Interviewer: The target is the cyanobacterial small ribosomal subunit protein bS6: MTHDPYYETMYILRPDIPEEEVESHLTKYRDMLVEAGAEVLDNQMRGKRRLAYPIAKHKEGIYVQLSHNGDGQHVAVLEKAMRLSEDVIRYLTVKQEGPLPAPRVMPGSEAAQQQQAEAAASAD

The starting binder is a nanobody, numbered sequentially along the chain rather than by an antibody scheme: QLQLVESGGGLVQAGGSMRLSCAASRNSLFEFTGWHRQAPGKQRELVAKIILGVITYADSVKGRFTISRDNTKNTVYLQMNSLKVEDTAVYYCAATTADDTTLYWGQGTQVTVSS

Structure prediction before any mutation:
């Protein structure tokens, strides 16, 4: 049997937001998706990272990965909330082919991910 | 429409290296990009992806493959080192624009690793 597609949203919060407010965003968007009838597959804080380019004069941001699935209408609900937030400086949703990566939240792996991102950005 | 063209595939001996390229028709490609591969008789699988600058690798290629991009050429690369026969596949690049969640795919490039 082939793997199922899913939606992956990466959003970036302004870097000076307090940690408890970061957690508030993770909870808010998860609950919003559930209320819209969507399934939340992964909700992972990726941590503070350098931006590929400055956004609103910020050179860093707090990255959060949110994997979800639903009827497609749930994406509009999520993105409207992110667009209206003063704390979200960037978001992107991609309909991924699948299969879904393991649904574990691994905060300790953010340093390794940051190292890989820096290495990839500096190549060529 | 976004157009993606892969190049750089071919025959290589196990243990060797190869770099794949994916040229895009538009600059906005760089919001999401990725490499997938499909071996004969298998389903297409993720190899590496970049979403908003965050890079993820499949476990089978970690430490051996490196995804990168050159903004001046609208090109994404996959540097493949320490190649194994199991890496033999057609490699596809994929991308989206900032305002479209749908993946656009290239035609693929064959990579064959001989023992």
């Amino acid at each position: 049997m082939t793997h199922d597609p899913y939606y992956e949203t990466m959003y970036i919060l302004r870097p000076d937001i307090p940690e408890e407010e970061v957690e508030s965003h993770l909870t808010k968007y998860r609950d919003m998706l559930v209320e819209a009838g969507a399934e939340v597959l992964d909700n992972q804080m990726r941590g503070k990272r350098r931006l590929a380019y400055p956004i609103a004069k910020h050179k860093e941001g707090i990255y959060v990965q949110l994997s979800h699935n639903g009827d497609g209408q749930h994406v509009a609900v999520l993105e409207k909330a992110m667009r209206l937030s003063e704390d979200v400086i960037r978001y992107l949703t991609v309909k991924q082919e699948g299969p879904l990566p393991a649904p574990r939240v691994m905060p300790g792996s953010e340093a390794a991910q940051q190292q890989q991102a820096e290495a990839a950005a500096s190549a060529d | 429409q976004l157009q993606l063209v892969e190049s750089g595939g071919g025959l290589v001996q196990a243990g060797g290296s190869m770099r794949l390229s994916c040229a895009a028709s538009r600059n906005s490609l760089f919001e999401f990009t990725g490499w997938h591969r499909q071996a004969p008789g298998k389903q297409r699988e993720l190899v590496a992806k970049i979403i908003l600058g965050v890079i993820t690798y499949a476990d089978s290629v970690k430490g051996r493959f490196t995804i990168s991009r050159d903004n001046t050429k609208n090109t994404v690369y996959l540097q493949m080192n320490s190649l194994k026969v199991e890496d033999t596949a057609v490699y596809y690049c994929a991308a989206t624009t900032a305002d479209d969640t749908t993946l656009y795919w290239g035609q693929g490039t064959q990579v064959t690793v001989s023992s």

How does it sit?

Designer: Every structure and binding outcome here is a computed prediction, not a measurement. The binder's CDR2 lays I51, L52 and V54 across the target's strands around M10, while its K49 forms a salt bridge with target E8. In CDR1, E31 pairs with target R90, and F32 rests against target V94 and Q96. CDR3 also meets V94, and framework R44 and W105 reach target E97.

Interviewer: Could T101D, in CDR3, cost the binder some of its grip?

Designer: Yes, the predicted grip loosens. Threonine lies against target T93 and V94 and shares a backbone hydrogen bond with K95. Aspartate keeps no lasting contact, the pose shifts, and binder L103 leaves target V94. A charge may suit that partly nonpolar spot poorly.

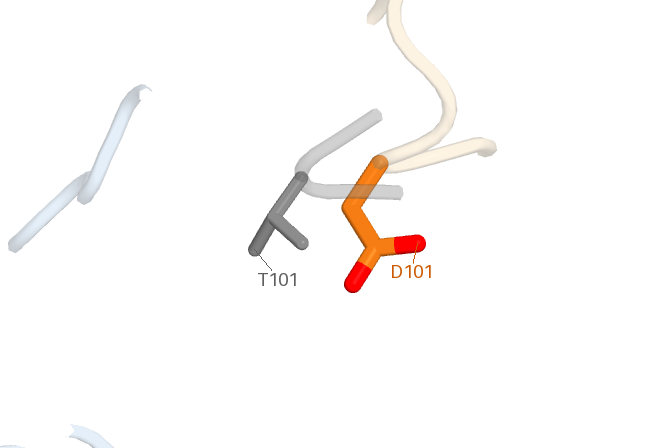
T101D, with the old binder laid onto the new pose, the old side chain gray and the new orange; target residues, blue in close-ups, are too distant to appear. Only one of the repeated predictions is pictured each time, with dashes for its possible hydrogen bonds; the text counts only contacts that most of the models share.

Interviewer: Would F32Q, Y57S and T101L make binding worse or better?

Designer: Worse, by prediction. Glutamine keeps the contact with target V94 and hydrogen-bonds to Q96, while binder position 57 makes no steady contact either way. Leucine retains only target T93, and the pose shifts. Losing the backbone bond to K95 may matter again, though no mutation is isolated.

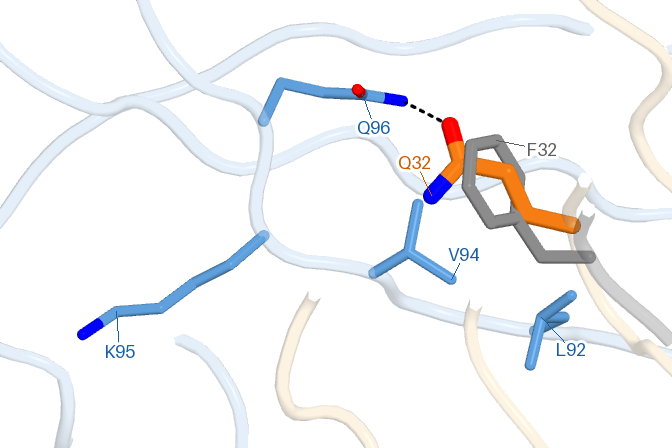
F32Q beside target L92, V94, K95 and Q96.

Interviewer: True or false: E31D with I51M would favor binding.

Designer: True in the prediction, and this becomes the parent sequence. Methionine keeps isoleucine's contacts with target E8, M10 and L92 and extends to V94. The shorter D31 gives up the salt bridge to target R90 and touches L92. A longer, flexible side chain plausibly fills the hydrophobic patch better, but either mutation could be responsible.

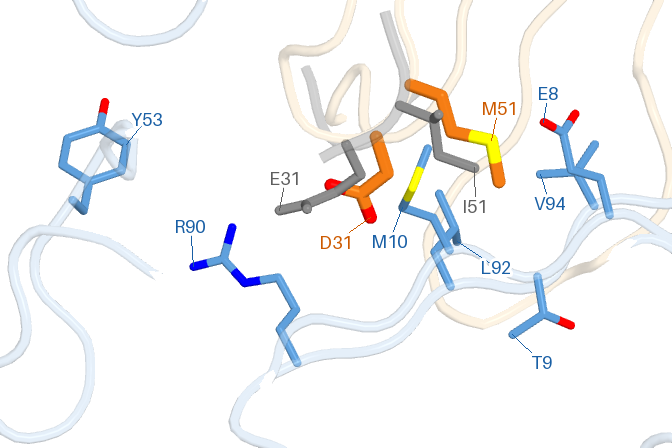
I51M and E31D among target E8, M10, R90, L92 and V94.

Interviewer: How do S28A, F32Y and T101R look for binding?

Designer: Promising: predicted binding improves, and all three carry forward. Tyrosine keeps a ring against target V94 and adds a hydrogen bond to Q96. Arginine moves to target Y91 and L92, bonding to the Y91 backbone, while binder position 28 stays out of contact. In the shifted pose, binder D31 and H36 gain hydrogen bonds to target Y53 and E97 respectively, and binder Q43 leaves target H3. The credit cannot be divided.

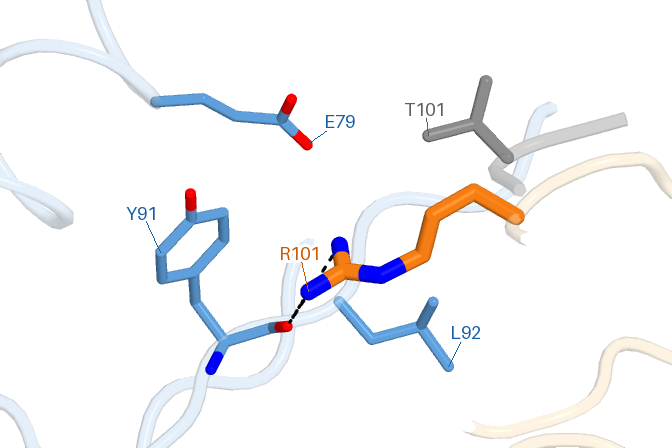
T101R near target E79, Y91 and L92, with the old binder laid onto the new pose.

Interviewer: What do Y32H and M51W do to the strength of the complex?

Designer: They are predicted to weaken it greatly. No reliable pose emerges, so contacts cannot explain it. Tryptophan may be too bulky for methionine's place by target M10 and L92, and histidine may not replace tyrosine at Q96.

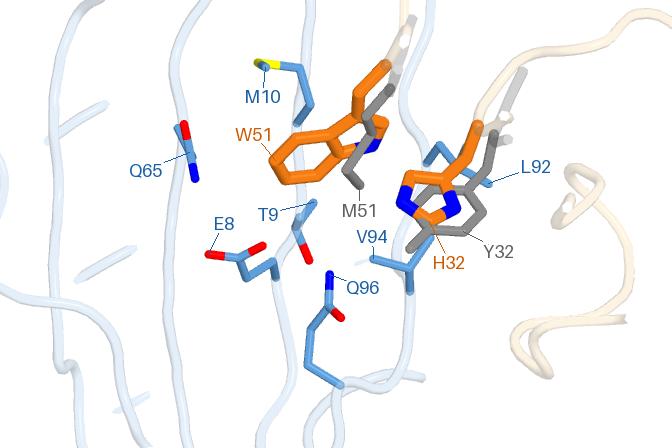
M51W and Y32H with target E8, M10, L92, V94 and Q96.

Interviewer: Could Y32Q with K49N cost the binder some grip?

Designer: Yes, the modelled grip loosens sharply. Glutamine still meets target V94 but lacks tyrosine's bond to Q96. Short, neutral asparagine cannot make lysine's salt bridge to target E8. Two polar links disappear together, and both may count.

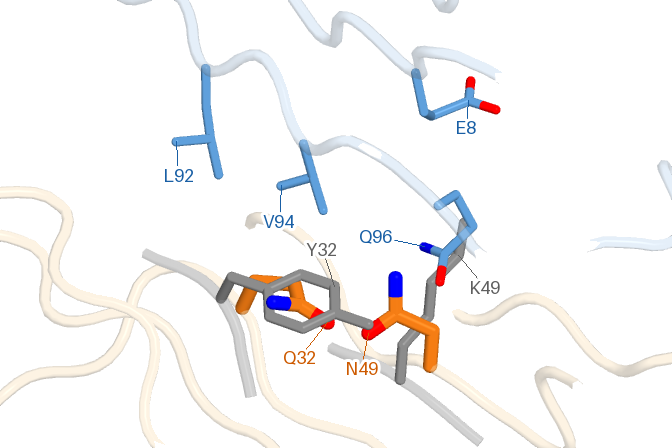
Y32Q and K49N facing target E8, L92, V94 and Q96.

Interviewer: Would Y32F, M51Y and V54E make this binder worse or better?

Designer: Far worse, the prediction says. Yet E54 forms salt bridges with target R46 and R49, and Y51 hydrogen-bonds to the target backbone. Against that, phenylalanine drops the bond to target Q96, position 54 leaves target M10, and the framework loses contacts with target E97. The new polar links may not repay the cost of stripping water from those groups.

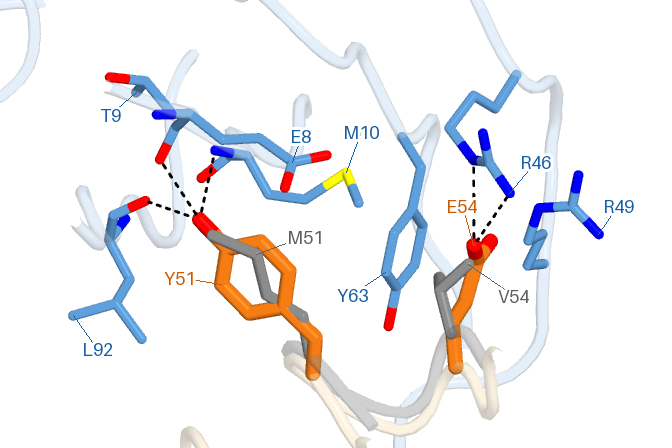
M51Y and V54E with target E8, M10, R46, R49, Y63 and L92.

Interviewer: True or false: F30I, T96V and D99E would favor binding.

Designer: False; predicted binding is about the same, so the parent sequence stays. Binder positions 30 and 99 have no stable contact before or after. Valine, much the same size as threonine, likewise only grazes target L92.

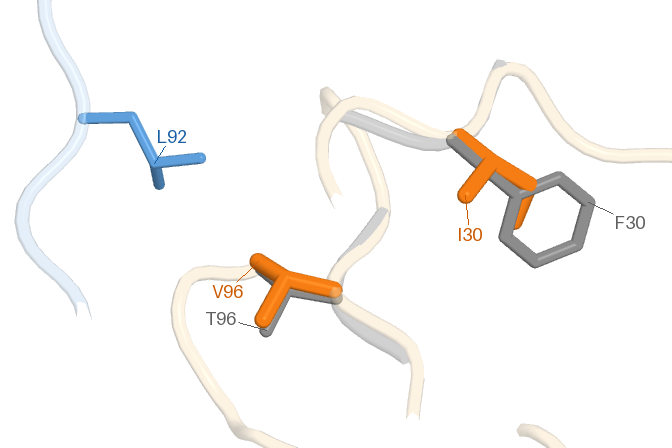
T96V and F30I with target L92.

Interviewer: Would T96I alone strengthen the grip?

Designer: Yes, it strengthens predicted binding and joins the parent sequence. Where threonine only brushes target L92, isoleucine settles against it from CDR3. Since valine falls short too, the likely benefit is hydrophobic reach, from one extra carbon, more than removal of the hydroxyl.

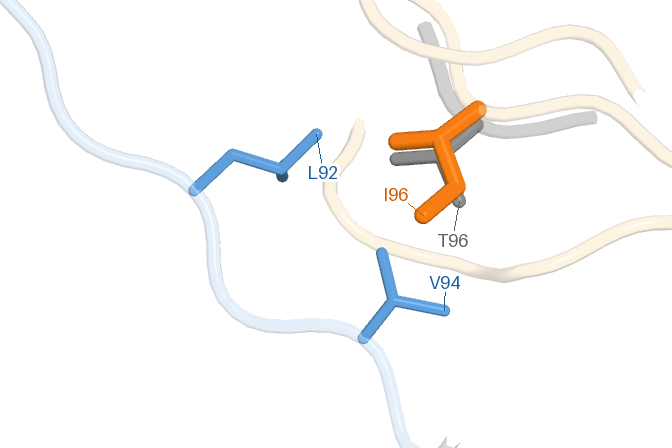
T96I beside target L92 and V94.

Interviewer: What do Y32L, K49P and G53H do to the complex?

Designer: They weaken it severely in the prediction, leaving no trustworthy pose to interpret. Leucine cannot supply tyrosine's bond to target Q96, nor proline the charge for E8. Proline may also distort CDR2, and histidine adds bulk where glycine skims target R49 and A52.

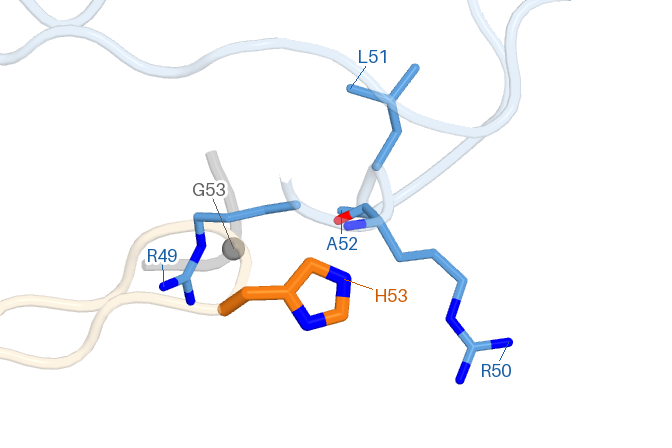
G53H near target R49, R50, L51 and A52, with the variant laid onto the earlier design's pose.

Interviewer: Could L29R with K49R cost some grip?

Designer: Yes, the computed grip loosens. R29 lies against target Y53 as leucine does, and the binder's new R49 keeps the salt bridge to target E8 while adding a hydrogen bond to Q96. The contacts look no poorer, so they do not explain the decline.

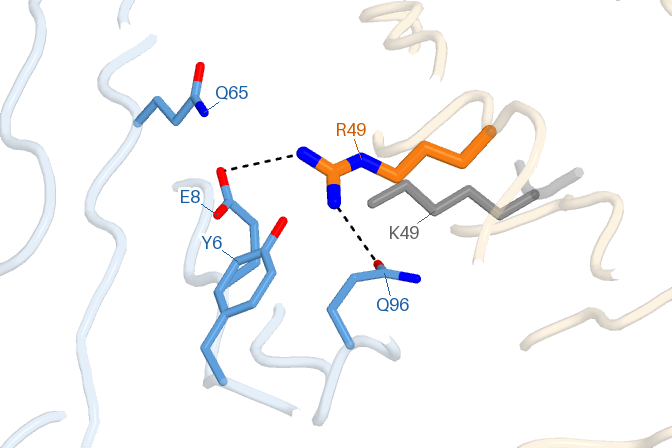
K49R among target Y6, E8, Q65 and Q96.

Interviewer: Would L29I, I96V and D99E be worse or better?

Designer: Worse, as modelled. I29 still meets target Y53, and binder position 99 remains free. Valine draws back from target L92, the likeliest cause given what isoleucine gains there.

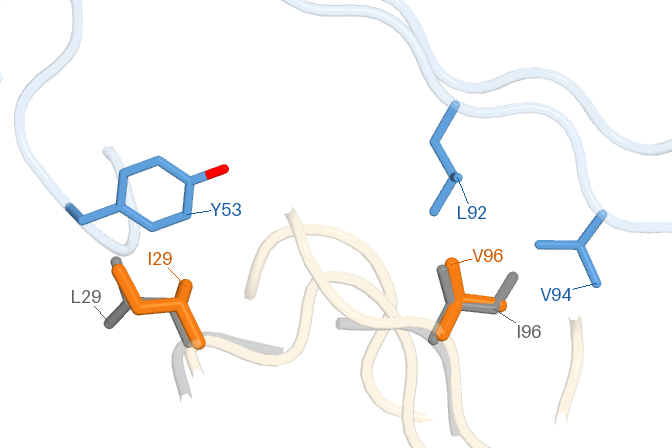
I96V and L29I with target Y53, L92 and V94.

Interviewer: True or false: M51N would favor binding.

Designer: False; it is predicted to disfavor binding strongly. Methionine spans target E8, M10, L92 and V94, whereas asparagine hardly reaches the first three and misses the last. Binder K49 gains a bond to target Q96 without rescuing the variant. This lone mutation shows that position 51 matters, probably because a short polar group leaves the hydrophobic patch unfilled.

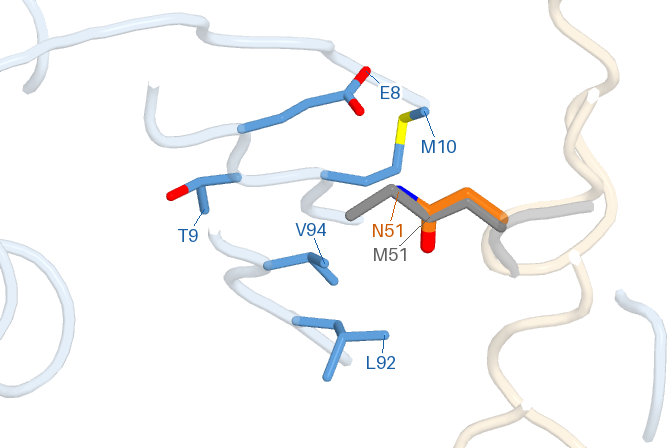
M51N facing target E8, M10, L92 and V94.

Interviewer: How do M51L, V54I and A98M look?

Designer: Poor; predicted binding deteriorates. Leucine misses target V94, I54 loses target R46, and binder I96 comes away from target L92. M98 keeps its backbone bond to target R90 and adds contact with Y53. All three remain hydrophobic, which suggests that shape matters too.

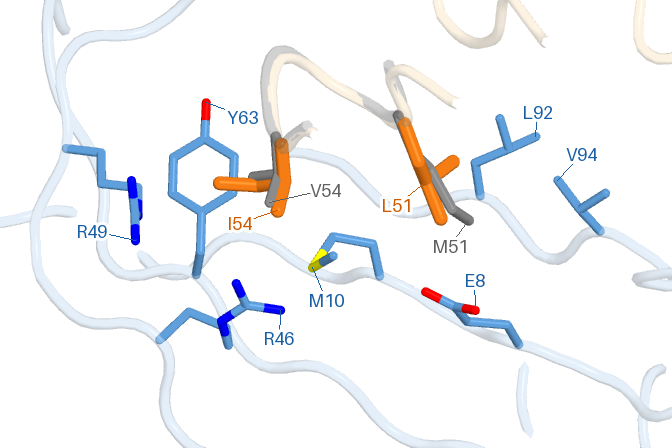
M51L and V54I with target M10, R46, R49, Y63, L92 and V94.

Interviewer: Would D31L with G53A strengthen the grip?

Designer: No, it weakens the predicted grip. In the current parent sequence, D31 hydrogen-bonds to target Y53 and forms a salt bridge with R90. Leucine offers only nonpolar contact with R90 and L92, probably a poor trade. Alanine, like glycine, merely skims the target.

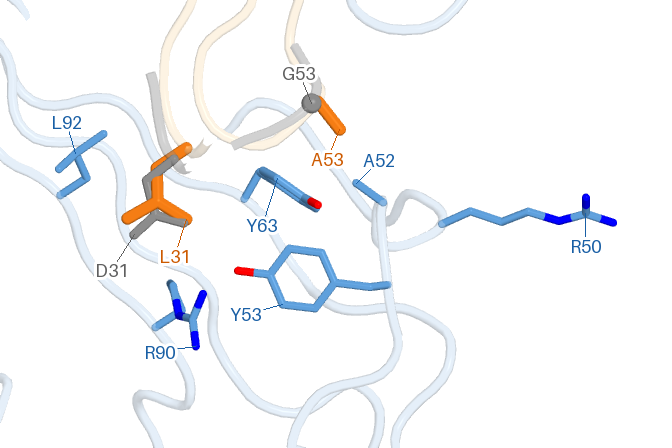
D31L and G53A near target A52, Y53, R90 and L92.

Interviewer: What do D31E, Y32F and V54I do to the complex?

Designer: They are expected to weaken it. Glutamate preserves the links to target Y53 and R90. Phenylalanine lacks the hydroxyl for target Q96, I54 again loses target R46, and binder H36 loses its bond to target E97. Any of these losses could contribute.

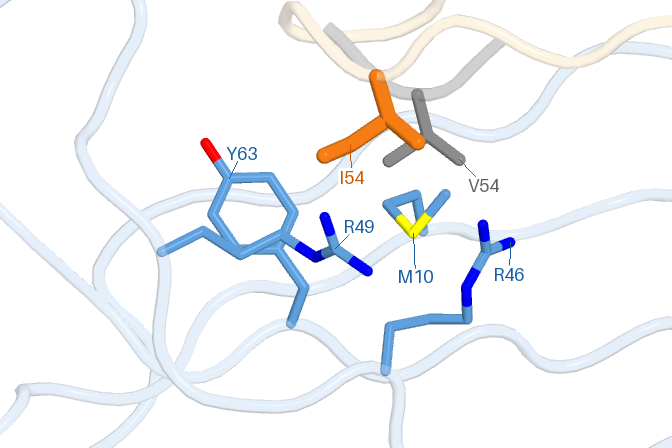
V54I among target M10, R46, R49 and Y63.

Interviewer: Could D31K, T56S and I96V cost some grip?

Designer: Yes, a great deal of the predicted grip. Lysine touches target L92 but forfeits the links to Y53 and R90, whose positive charge may repel it. Valine again retreats from L92, and framework L46 loses its backbone bond to target G98. Binder position 56 stays on the fringe of target R46.

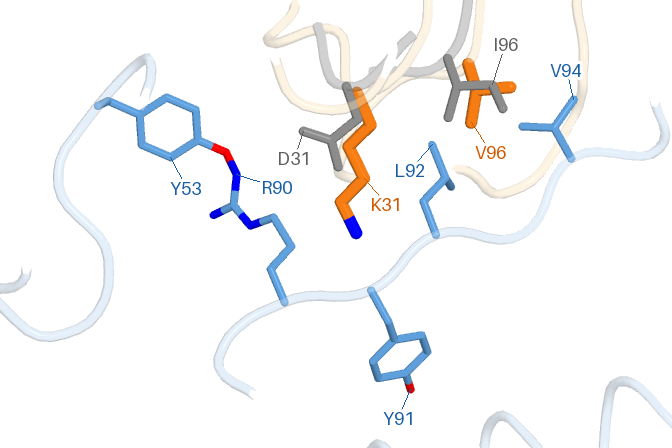
D31K and I96V with target Y53, R90, L92 and V94.

Interviewer: Would L52A with T56D be worse or better?

Designer: Worse, by prediction. Alanine keeps the backbone bond to target Y63 but surrenders leucine's contacts with M10, I12, R90 and L92, and binder I96 also slips off L92. D56 gains a salt bridge to target R46 but sits near the negative E8, which may offset the gain.

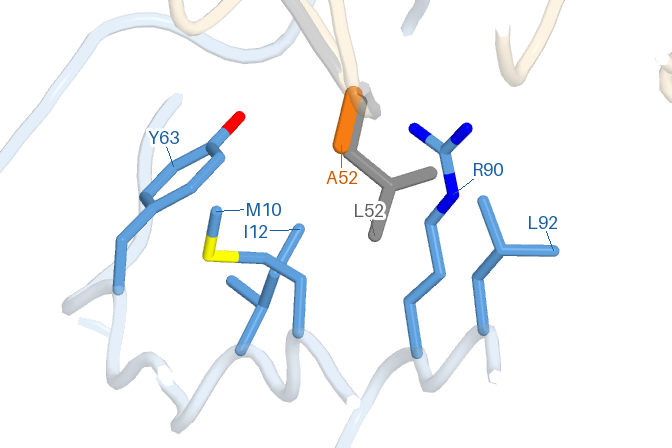
L52A beside target M10, I12, Y63, R90 and L92.

Interviewer: Which design comes out best overall?

Designer: The one carrying S28A, E31D, F32Y, I51M, T96I and T101R. It is predicted to bind far better than the start, with a confidently modelled interface.

Its sequence is: QLQLVESGGGLVQAGGSMRLSCAASRNALFDYTGWHRQAPGKQRELVAKIMLGVITYADSVKGRFTISRDNTKNTVYLQMNSLKVEDTAVYYCAAITADDRTLYWGQGTQVTVSS

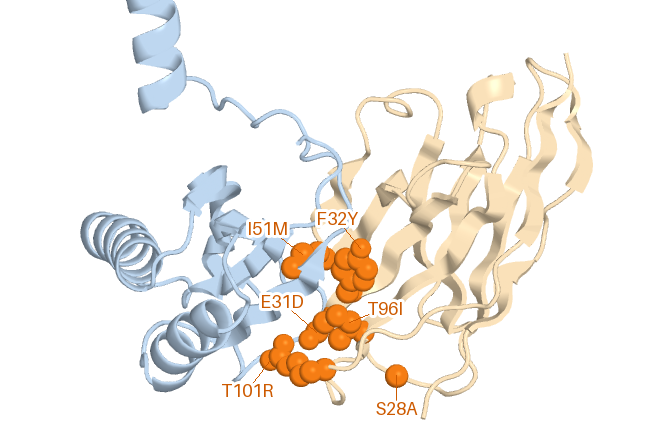
The whole final complex, with the target pale blue, the binder pale orange and the side chains that differ from the start as orange spheres.

Interviewer: So what does this target want from a binder?

Designer: The predictions favor well-fitted hydrophobic side chains over target M10, I12, L92 and V94. On the binder, that means flexible methionine at 51 and isoleucine at 96, each supported by a single mutation, plus leucine at 52 and valine at 54, supported only by combined changes.

Around that core, they appear to favor matched polar partners: an acid at binder 31 for target Y53 and R90, tyrosine at 32 for target V94 and Q96, and lysine at 49 for target E8. Framework H36, R44, L46 and W105 hold the target's stretch from Q96 to G98. Binder R101 is less certain, since it arrives with other mutations and ends up near the like charge of target R90.

They disfavor a short polar residue at binder 51 and, in the starting pose, aspartate at 101. Variants with a large aromatic at 51, a positive charge at 31, no charge at 49, or a side chain smaller than L52 or I96 also fare badly. Extra hydrogen bonds or salt bridges do not ensure better predicted binding, especially when existing contacts are lost along the way.